# Nanobody design against a GntR family transcriptional regulator

Target, a GntR family transcriptional regulator from Micrococcales: MSTQISVDLEAATAPYEQIRSQIAALINLGELAPGNRLPTVRALATDLGVAAGTVARAYKELEAEGLISSRRRAGTVVSERPGSADT

Starting nanobody (both chains are numbered sequentially, without an antibody scheme): QVQLQESGGGLEQAGDSLRLSCAASGLTLILYGMGWFRQAPGKEREFVAYIDNVDGSTYYTNSVKGRFTISRDNAKNTVYLQMNSLKPEDTAVYYCARHKGRYDPTYPSGYDYWGQGTQVTVSS

A model of the two together, with the target as the first chain:
Amino acid sequence: MSTQISVDLEAATAPYEQIRSQIAALINLGELAPGNRLPTVRALATDLGVAAGTVARAYKELEAEGLISSRRRAGTVVSERPGSADT
Amino acid sequence: QVQLQESGGGLEQAGDSLRLSCAASGLTLILYGMGWFRQAPGKEREFVAYIDNVDGSTYYTNSVKGRFTISRDNAKNTVYLQMNSLKPEDTAVYYCARHKGRYDPTYPSGYDYWGQGTQVTVSS
Repeated sequence: MSTQISVDLEAATAPYEQIRSQIAALINLGELAPGNRLPTVRALATDLGVAAGTVARAYKELEAEGLISSRRRAGTVVSERPGSADT
Repeated sequence: QVQLQESGGGLEQAGDSLRLSCAASGLTLILYGMGWFRQAPGKEREFVAYIDNVDGSTYYTNSVKGRFTISRDNAKNTVYLQMNSLKPEDTAVYYCARHKGRYDPTYPSGYDYWGQGTQVTVSS
């Protein structure tokens, strides 16, 4: 089941962790496939109503987990699965 | 319940304008590109317009360039198609769809969720 991504500023969970966990869940469920491009940090921050640094931290943590990566000219993309080969 | 729902279709005269809306419920749009397709009776579904999720870049089929504008309002979880200078050839059921990513956005197979469609009819 697909879920909507959102940030609840009144929740106990920090906004960056809310963003990180929701994107991670979409990746793990296959809703965001390897090679999919994510919004720019600025674009997503504007869309969610949070500071750019909040999104940047979420992206940094997702990259540290190996779920996304920065690509030259392609921006931020969902990573290929560990050990997988293209078709 | 997860769905895309189009609205705003109707009967118009040639030269008129019409704005279609595509609202999502239970479905994330802001991380995905979105497209509009249309299907006239007896024809295959054809690409109309696309807006990406990265920076909002847009792409249109040639027959609608300069007349149609795709846009999105993420606060309302909604995508729009502004249709100006309507022609009888624009008569079709219009569908919005969520792009899977990586795939050519002009092909229907690149999309994972589809709306039910809204009828647009343009008379001479």

All structures and binding effects described here are computed, and none has been measured.

## The CDR1 and CDR2 loops

Q: What does the nanobody mutation L31->Y do in CDR1?

A: The variant ranks far lower than the starting design, which remains the current lead. The binder's L31 rests against the target's I5, L32 and P39, a hydrophobic patch well suited to leucine. With tyrosine, the complex cannot be modelled with confidence. A larger, rigid ring ending in a polar hydroxyl probably fits this patch poorly.

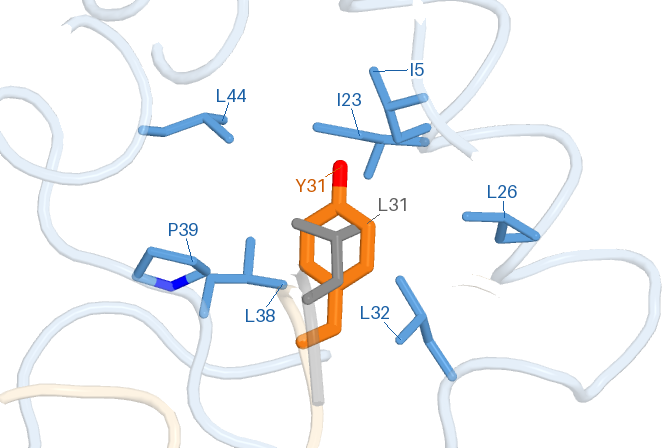
Close-up of L31->Y near target I5, L32 and P39, with the old side chain in gray, the new one in orange and the target's residues in blue. Throughout, dashed lines are the polar contacts of just the one model drawn; the text follows the consensus of the predictions, so the two can differ.

Q: How does V54->Q, in CDR2, compare with the current lead?

A: It is predicted to bind more weakly, so valine stays. The binder's V54 lies against target R37, and its backbone forms a hydrogen bond with the backbone of target T40. The glutamine variant has no reliable placement on the target. One inference is that a compact, nonpolar side chain suits this spot better than a long, polar one.

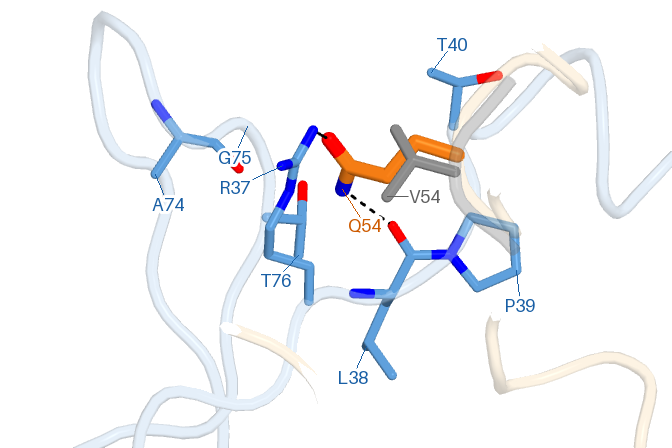
V54->Q beside target R37, L38, P39 and T40.

Q: What follows from Y32->M in CDR1?

A: This variant is inferior by the score and is set aside. The binder's Y32 touches target E31 and L32 and makes a hydrogen bond to the E31 backbone. Methionine keeps some hydrophobic bulk but has neither the flat ring nor the hydroxyl, which may explain why its binding mode is uncertain.

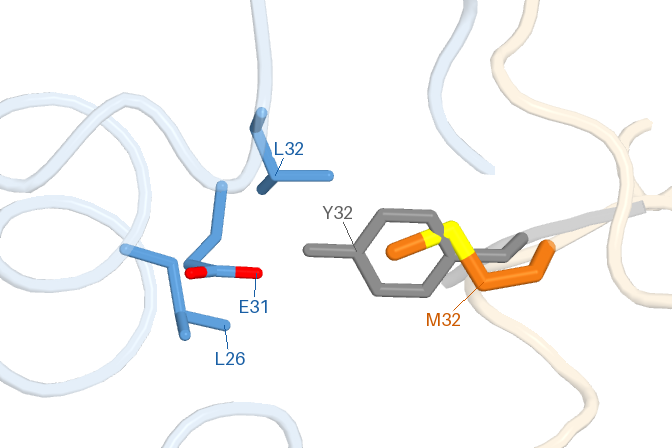
Y32->M with target L26, E31 and L32.

Q: How does the CDR2 mutation V54->W fare?

A: Tryptophan is predicted to destabilize the complex, and the current lead is unchanged. Where valine sits against target R37, the large indole yields no dependable model of binding. Since both glutamine and tryptophan lose ground, polarity alone is an unlikely explanation, and size or shape probably matters too.

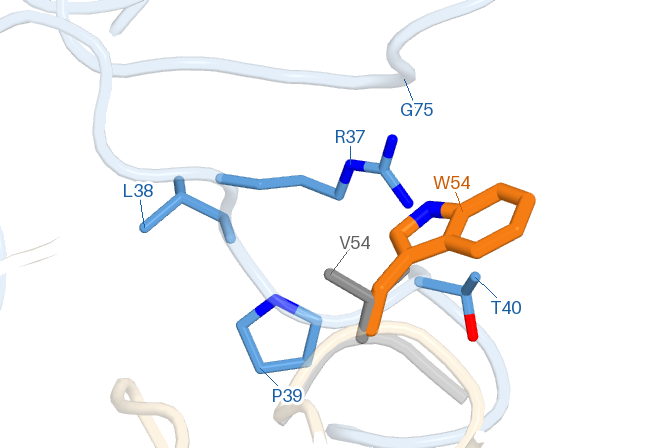
V54->W near target R37, P39 and T40.

## The CDR3 loop

Q: What is the effect of G101->M?

A: The variant ranks lower and is not kept. The binder's G101 only grazes target N36, so the position might seem to offer room for a side chain, yet methionine leaves the pose in doubt. Glycine allows backbone angles and close approaches that other residues do not, and the loop may rely on either.

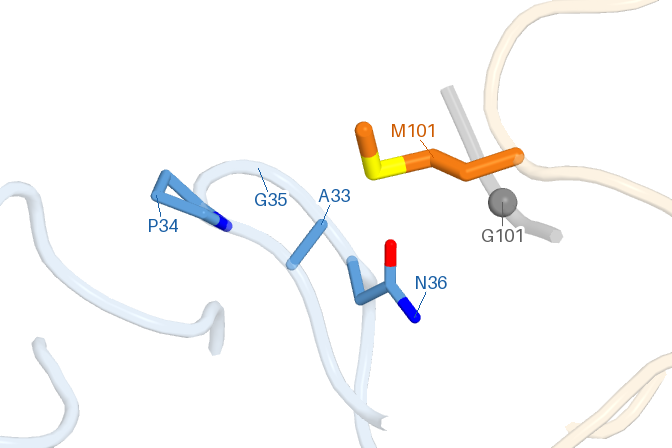
G101->M next to target A33, P34, G35 and N36.

Q: What happens with R102->K?

A: The two designs rank about level, and the current lead keeps its arginine. The binder's R102 lies along target P34 and G35 and hydrogen-bonds to the P34 backbone, whereas lysine retains only the G35 contact. That hydrogen bond therefore appears dispensable here. Both residues are positive, so this variant does not test whether the charge matters.

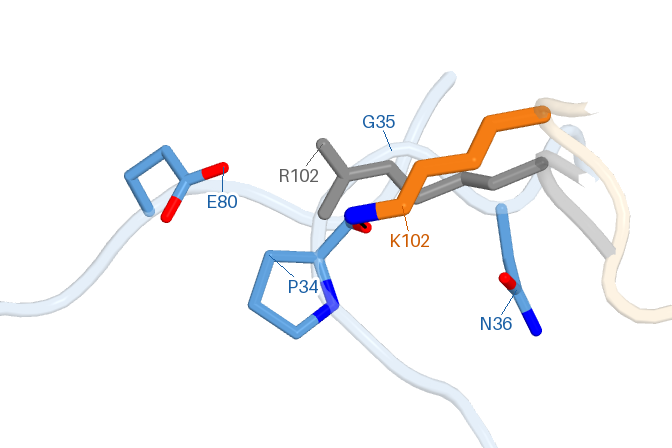
R102->K with target P34, G35, N36 and E80.

Q: What does Y113->Q do at the end of CDR3?

A: It is predicted to bind far more tightly and becomes the current lead. The binder's Y113 only brushes target E31, and Q113 makes no persistent contact with the target, so the differences lie elsewhere.

In CDR1, the backbones of G26 and L27 gain hydrogen bonds to target T3 and Q4, respectively. The binder's I30 leaves target I5 and L48 and meets P39, while binder V54 loses its backbone hydrogen bond with target T40. Replacing the bulky ring may let the nanobody settle differently against the target's N-terminal segment, though the contacts do not show how.

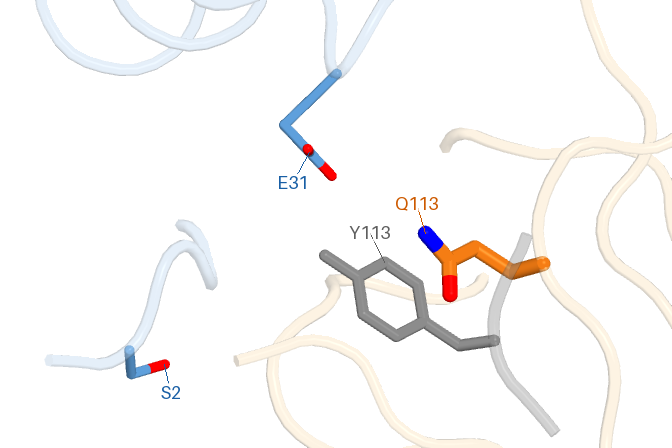
Y113->Q near target S2 and E31.

Q: With Q113 in place, how does G101->S compare?

A: By the score it is inferior, so glycine is retained. In the current lead, the backbone of binder G101 hydrogen-bonds to target N36. Serine bonds to the backbones of target P34 and N36 and touches G35 and N36. Elsewhere, binder V2 meets target T3, and the backbone of binder L31 bonds to target N36.

These added contacts do not explain the result. As with methionine, giving up glycine may cost the loop a conformation it prefers.

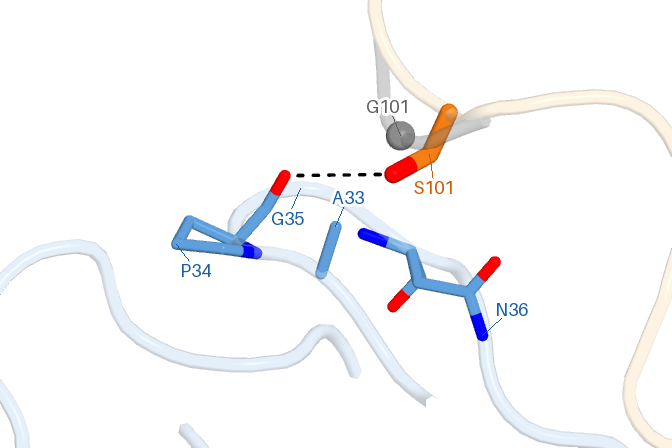
G101->S alongside target P34, G35 and N36.

## Across the three loops

Q: What comes of N53->W in CDR2?

A: A large destabilization of the complex is predicted, and the mutation is dropped. The binder's N53 makes a hydrogen bond to the backbone of target R37, a job that suits a short amide. No trustworthy pose emerges with tryptophan, which probably cannot reproduce that geometry and may crowd the target's strand.

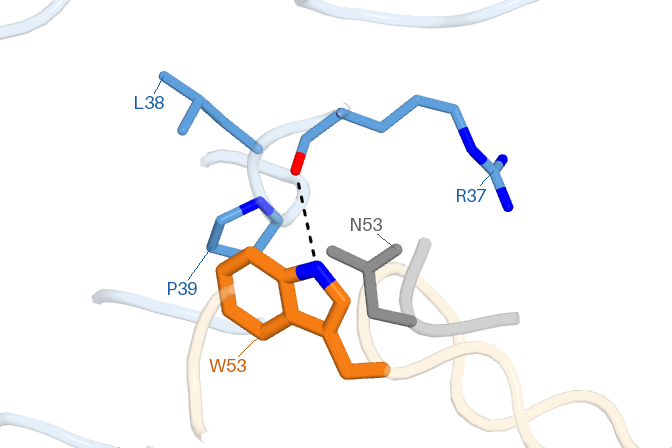
N53->W facing target R37, L38 and P39.

Q: How does L27->M fare in CDR1?

A: It ranks higher and joins Y113->Q in the current lead. The binder's L27 reaches target Q4 through a backbone hydrogen bond, while M27 in this model only skims target T3 and Q4. The contacts offer no clear reason for the gain. Methionine is unbranched and more flexible than leucine, so it may help the loop fit, but that is conjecture.

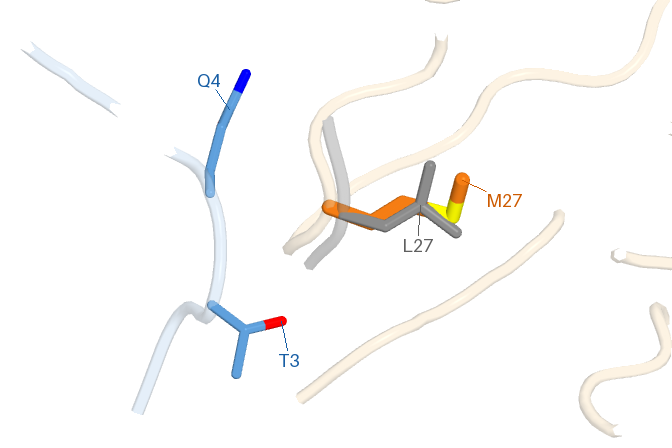
L27->M beside target T3 and Q4.

Q: What does the binder's G33->A change in CDR1?

A: This variant is predicted to bind more tightly and takes over as the current lead. Neither glycine nor alanine at this position keeps a lasting contact with the target, so any benefit is presumably indirect. The added methyl group may fill a small space within the nanobody or restrain the backbone next to its L31 and Y32.

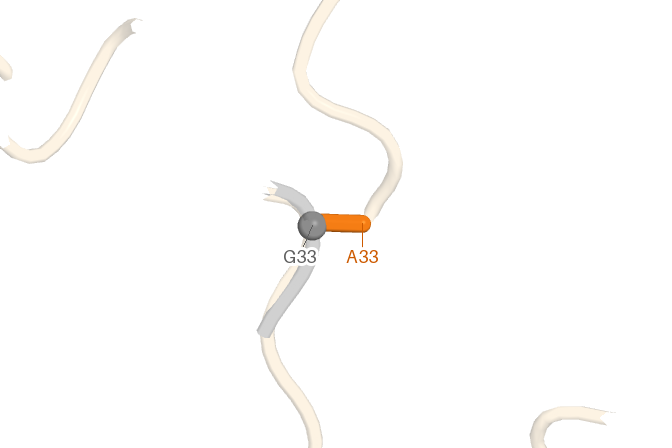
G33->A in the binder, with no target residue close enough to be drawn.

Q: What does G101->S do in a binder that also carries M27 and A33?

A: It ranks lower than the current lead, and glycine stays again. Serine exchanges the backbone hydrogen bond from binder G101 to target N36 for a bond to the target's G35 backbone, while still touching N36. The backbone of binder M27, which bonds to target Q4 in the current lead, loses that link. Serine's setback in both backgrounds, together with methionine's, suggests that even a small side chain is unwelcome here.

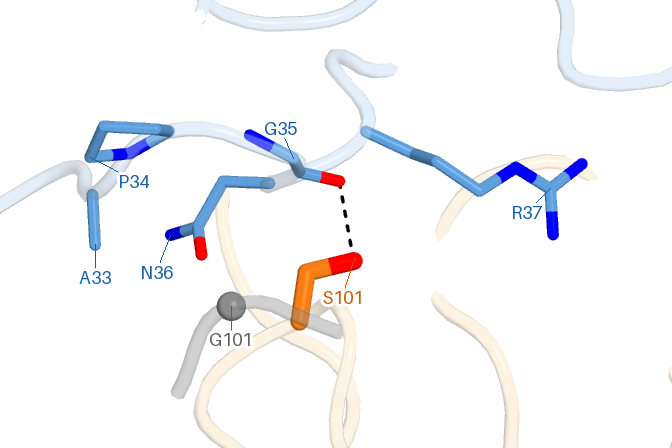
G101->S with target G35, N36 and R37.

## Around target R37 and E31

Q: What is the result of N53->Y in CDR2?

A: The variant is far inferior by the score, leaving the current lead in place. With tyrosine replacing the asparagine that bonds to the target's R37 backbone, the nanobody cannot be positioned with confidence. Tyrosine and tryptophan can both donate hydrogen bonds, so their shared problem is probably bulk and reach.

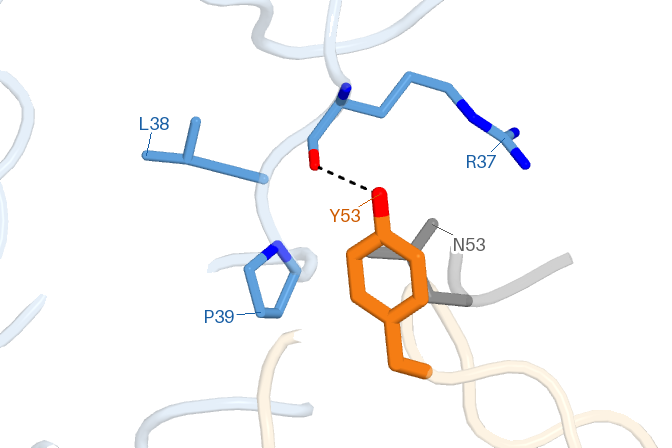
N53->Y near target R37, L38 and P39.

Q: How does D52->W, also in CDR2, compare?

A: Much weaker binding is predicted, and aspartate is kept. In the current lead, the binder's D52 forms a salt bridge with target R37. Tryptophan removes the negative charge and adds a large ring, and the resulting model is unreliable. Either change could be responsible, and this variant cannot separate them.

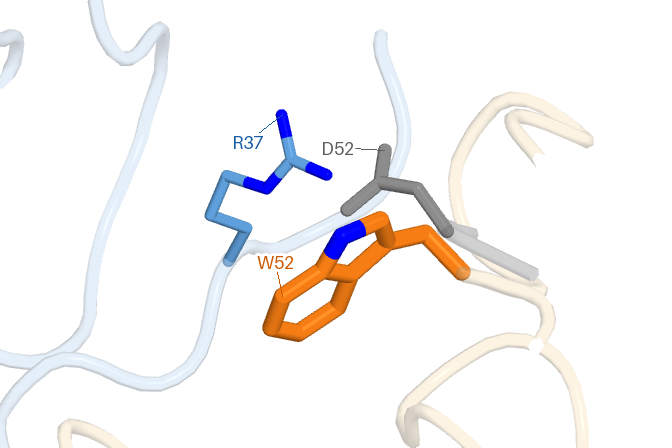
D52->W opposite target R37.

Q: What happens with the CDR2 mutation V54->G?

A: It ranks lower, so the current lead holds. Valine's contact with target R37 disappears, and glycine makes only a faint contact with target P39. Taken with glutamine and tryptophan, this suggests that the position needs enough side chain to cover part of R37, but not much more.

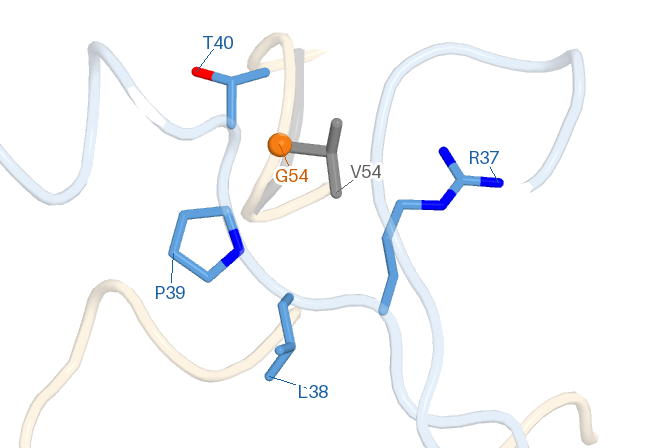
V54->G with target R37, P39 and T40.

Q: What is the effect of R98->V at the base of CDR3?

A: The mutation is predicted to destabilize the complex greatly and is not carried forward. The binder's R98 forms a salt bridge with target E31, whereas the short, uncharged valine has no stable contact with the target.

Binder Y32 also stops packing against target E31, and the backbone of binder M27 loses its bond to target Q4. A new contact between binder V2 and target T3 does not compensate. The arginine probably both pairs with the charge and helps hold neighboring contacts in place.

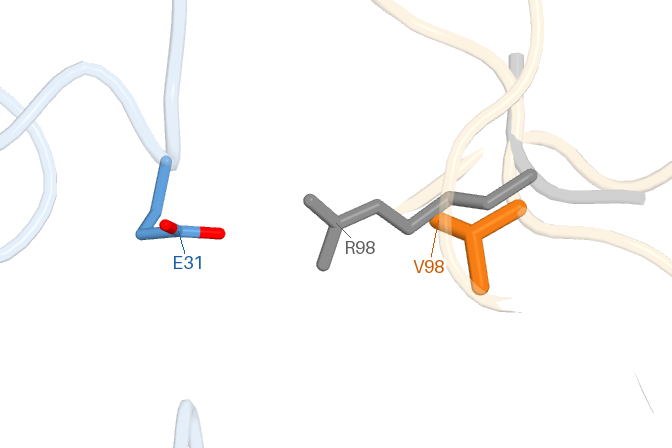
R98->V opposite target E31.

## The interface as a whole

The best design carries L27->M/G33->A/Y113->Q. It ranks far higher than the starting nanobody, and its interface is predicted with confidence.

Final sequence: QVQLQESGGGLEQAGDSLRLSCAASGMTLILYAMGWFRQAPGKEREFVAYIDNVDGSTYYTNSVKGRFTISRDNAKNTVYLQMNSLKPEDTAVYYCARHKGRYDPTYPSGYDQWGQGTQVTVSS

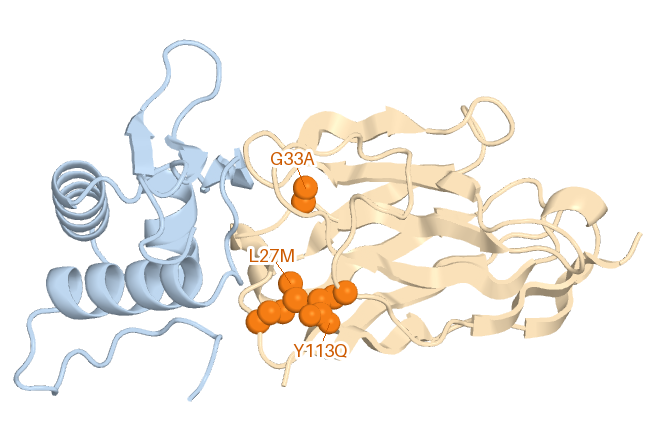
The whole final complex, with the target in pale blue, the binder in pale orange and the side chains that differ from the start as orange spheres.

In CDR1, the predictions favor hydrogen bonds along the target's N-terminal segment and aliphatic side chains on the adjoining hydrophobic surface. Binder G26 and M27 bond through their backbones to target T3 and Q4, and binder T28 bonds to the target's I5 backbone. Binder I30 covers target P39, A43, L44 and D47, while binder L31 fits against target I5, L32 and P39. Tyrosine is preferred to methionine at binder position 32, beside target E31 and L32.

Around the target's charged residues, the models favor complementary partners. Binder R98 pairs with target E31. Target R37 is met by the binder's acidic D52, the short amide of N53 and the compact V54. In CDR3, glycine is preferred at binder position 101, against target N36. Binder R102 pairs with target E80 in the final model, although lysine ranks about the same in the starting background.

The predictions argue against tyrosine at binder position 31, large aromatics at 52 to 54, either lengthening or removing the side chain at 54, adding one at 101, and losing the arginine at 98. They favor methionine at 27, alanine at 33 and glutamine at 113, residues that seem to help by shaping the binder more than by gripping the target with their side chains.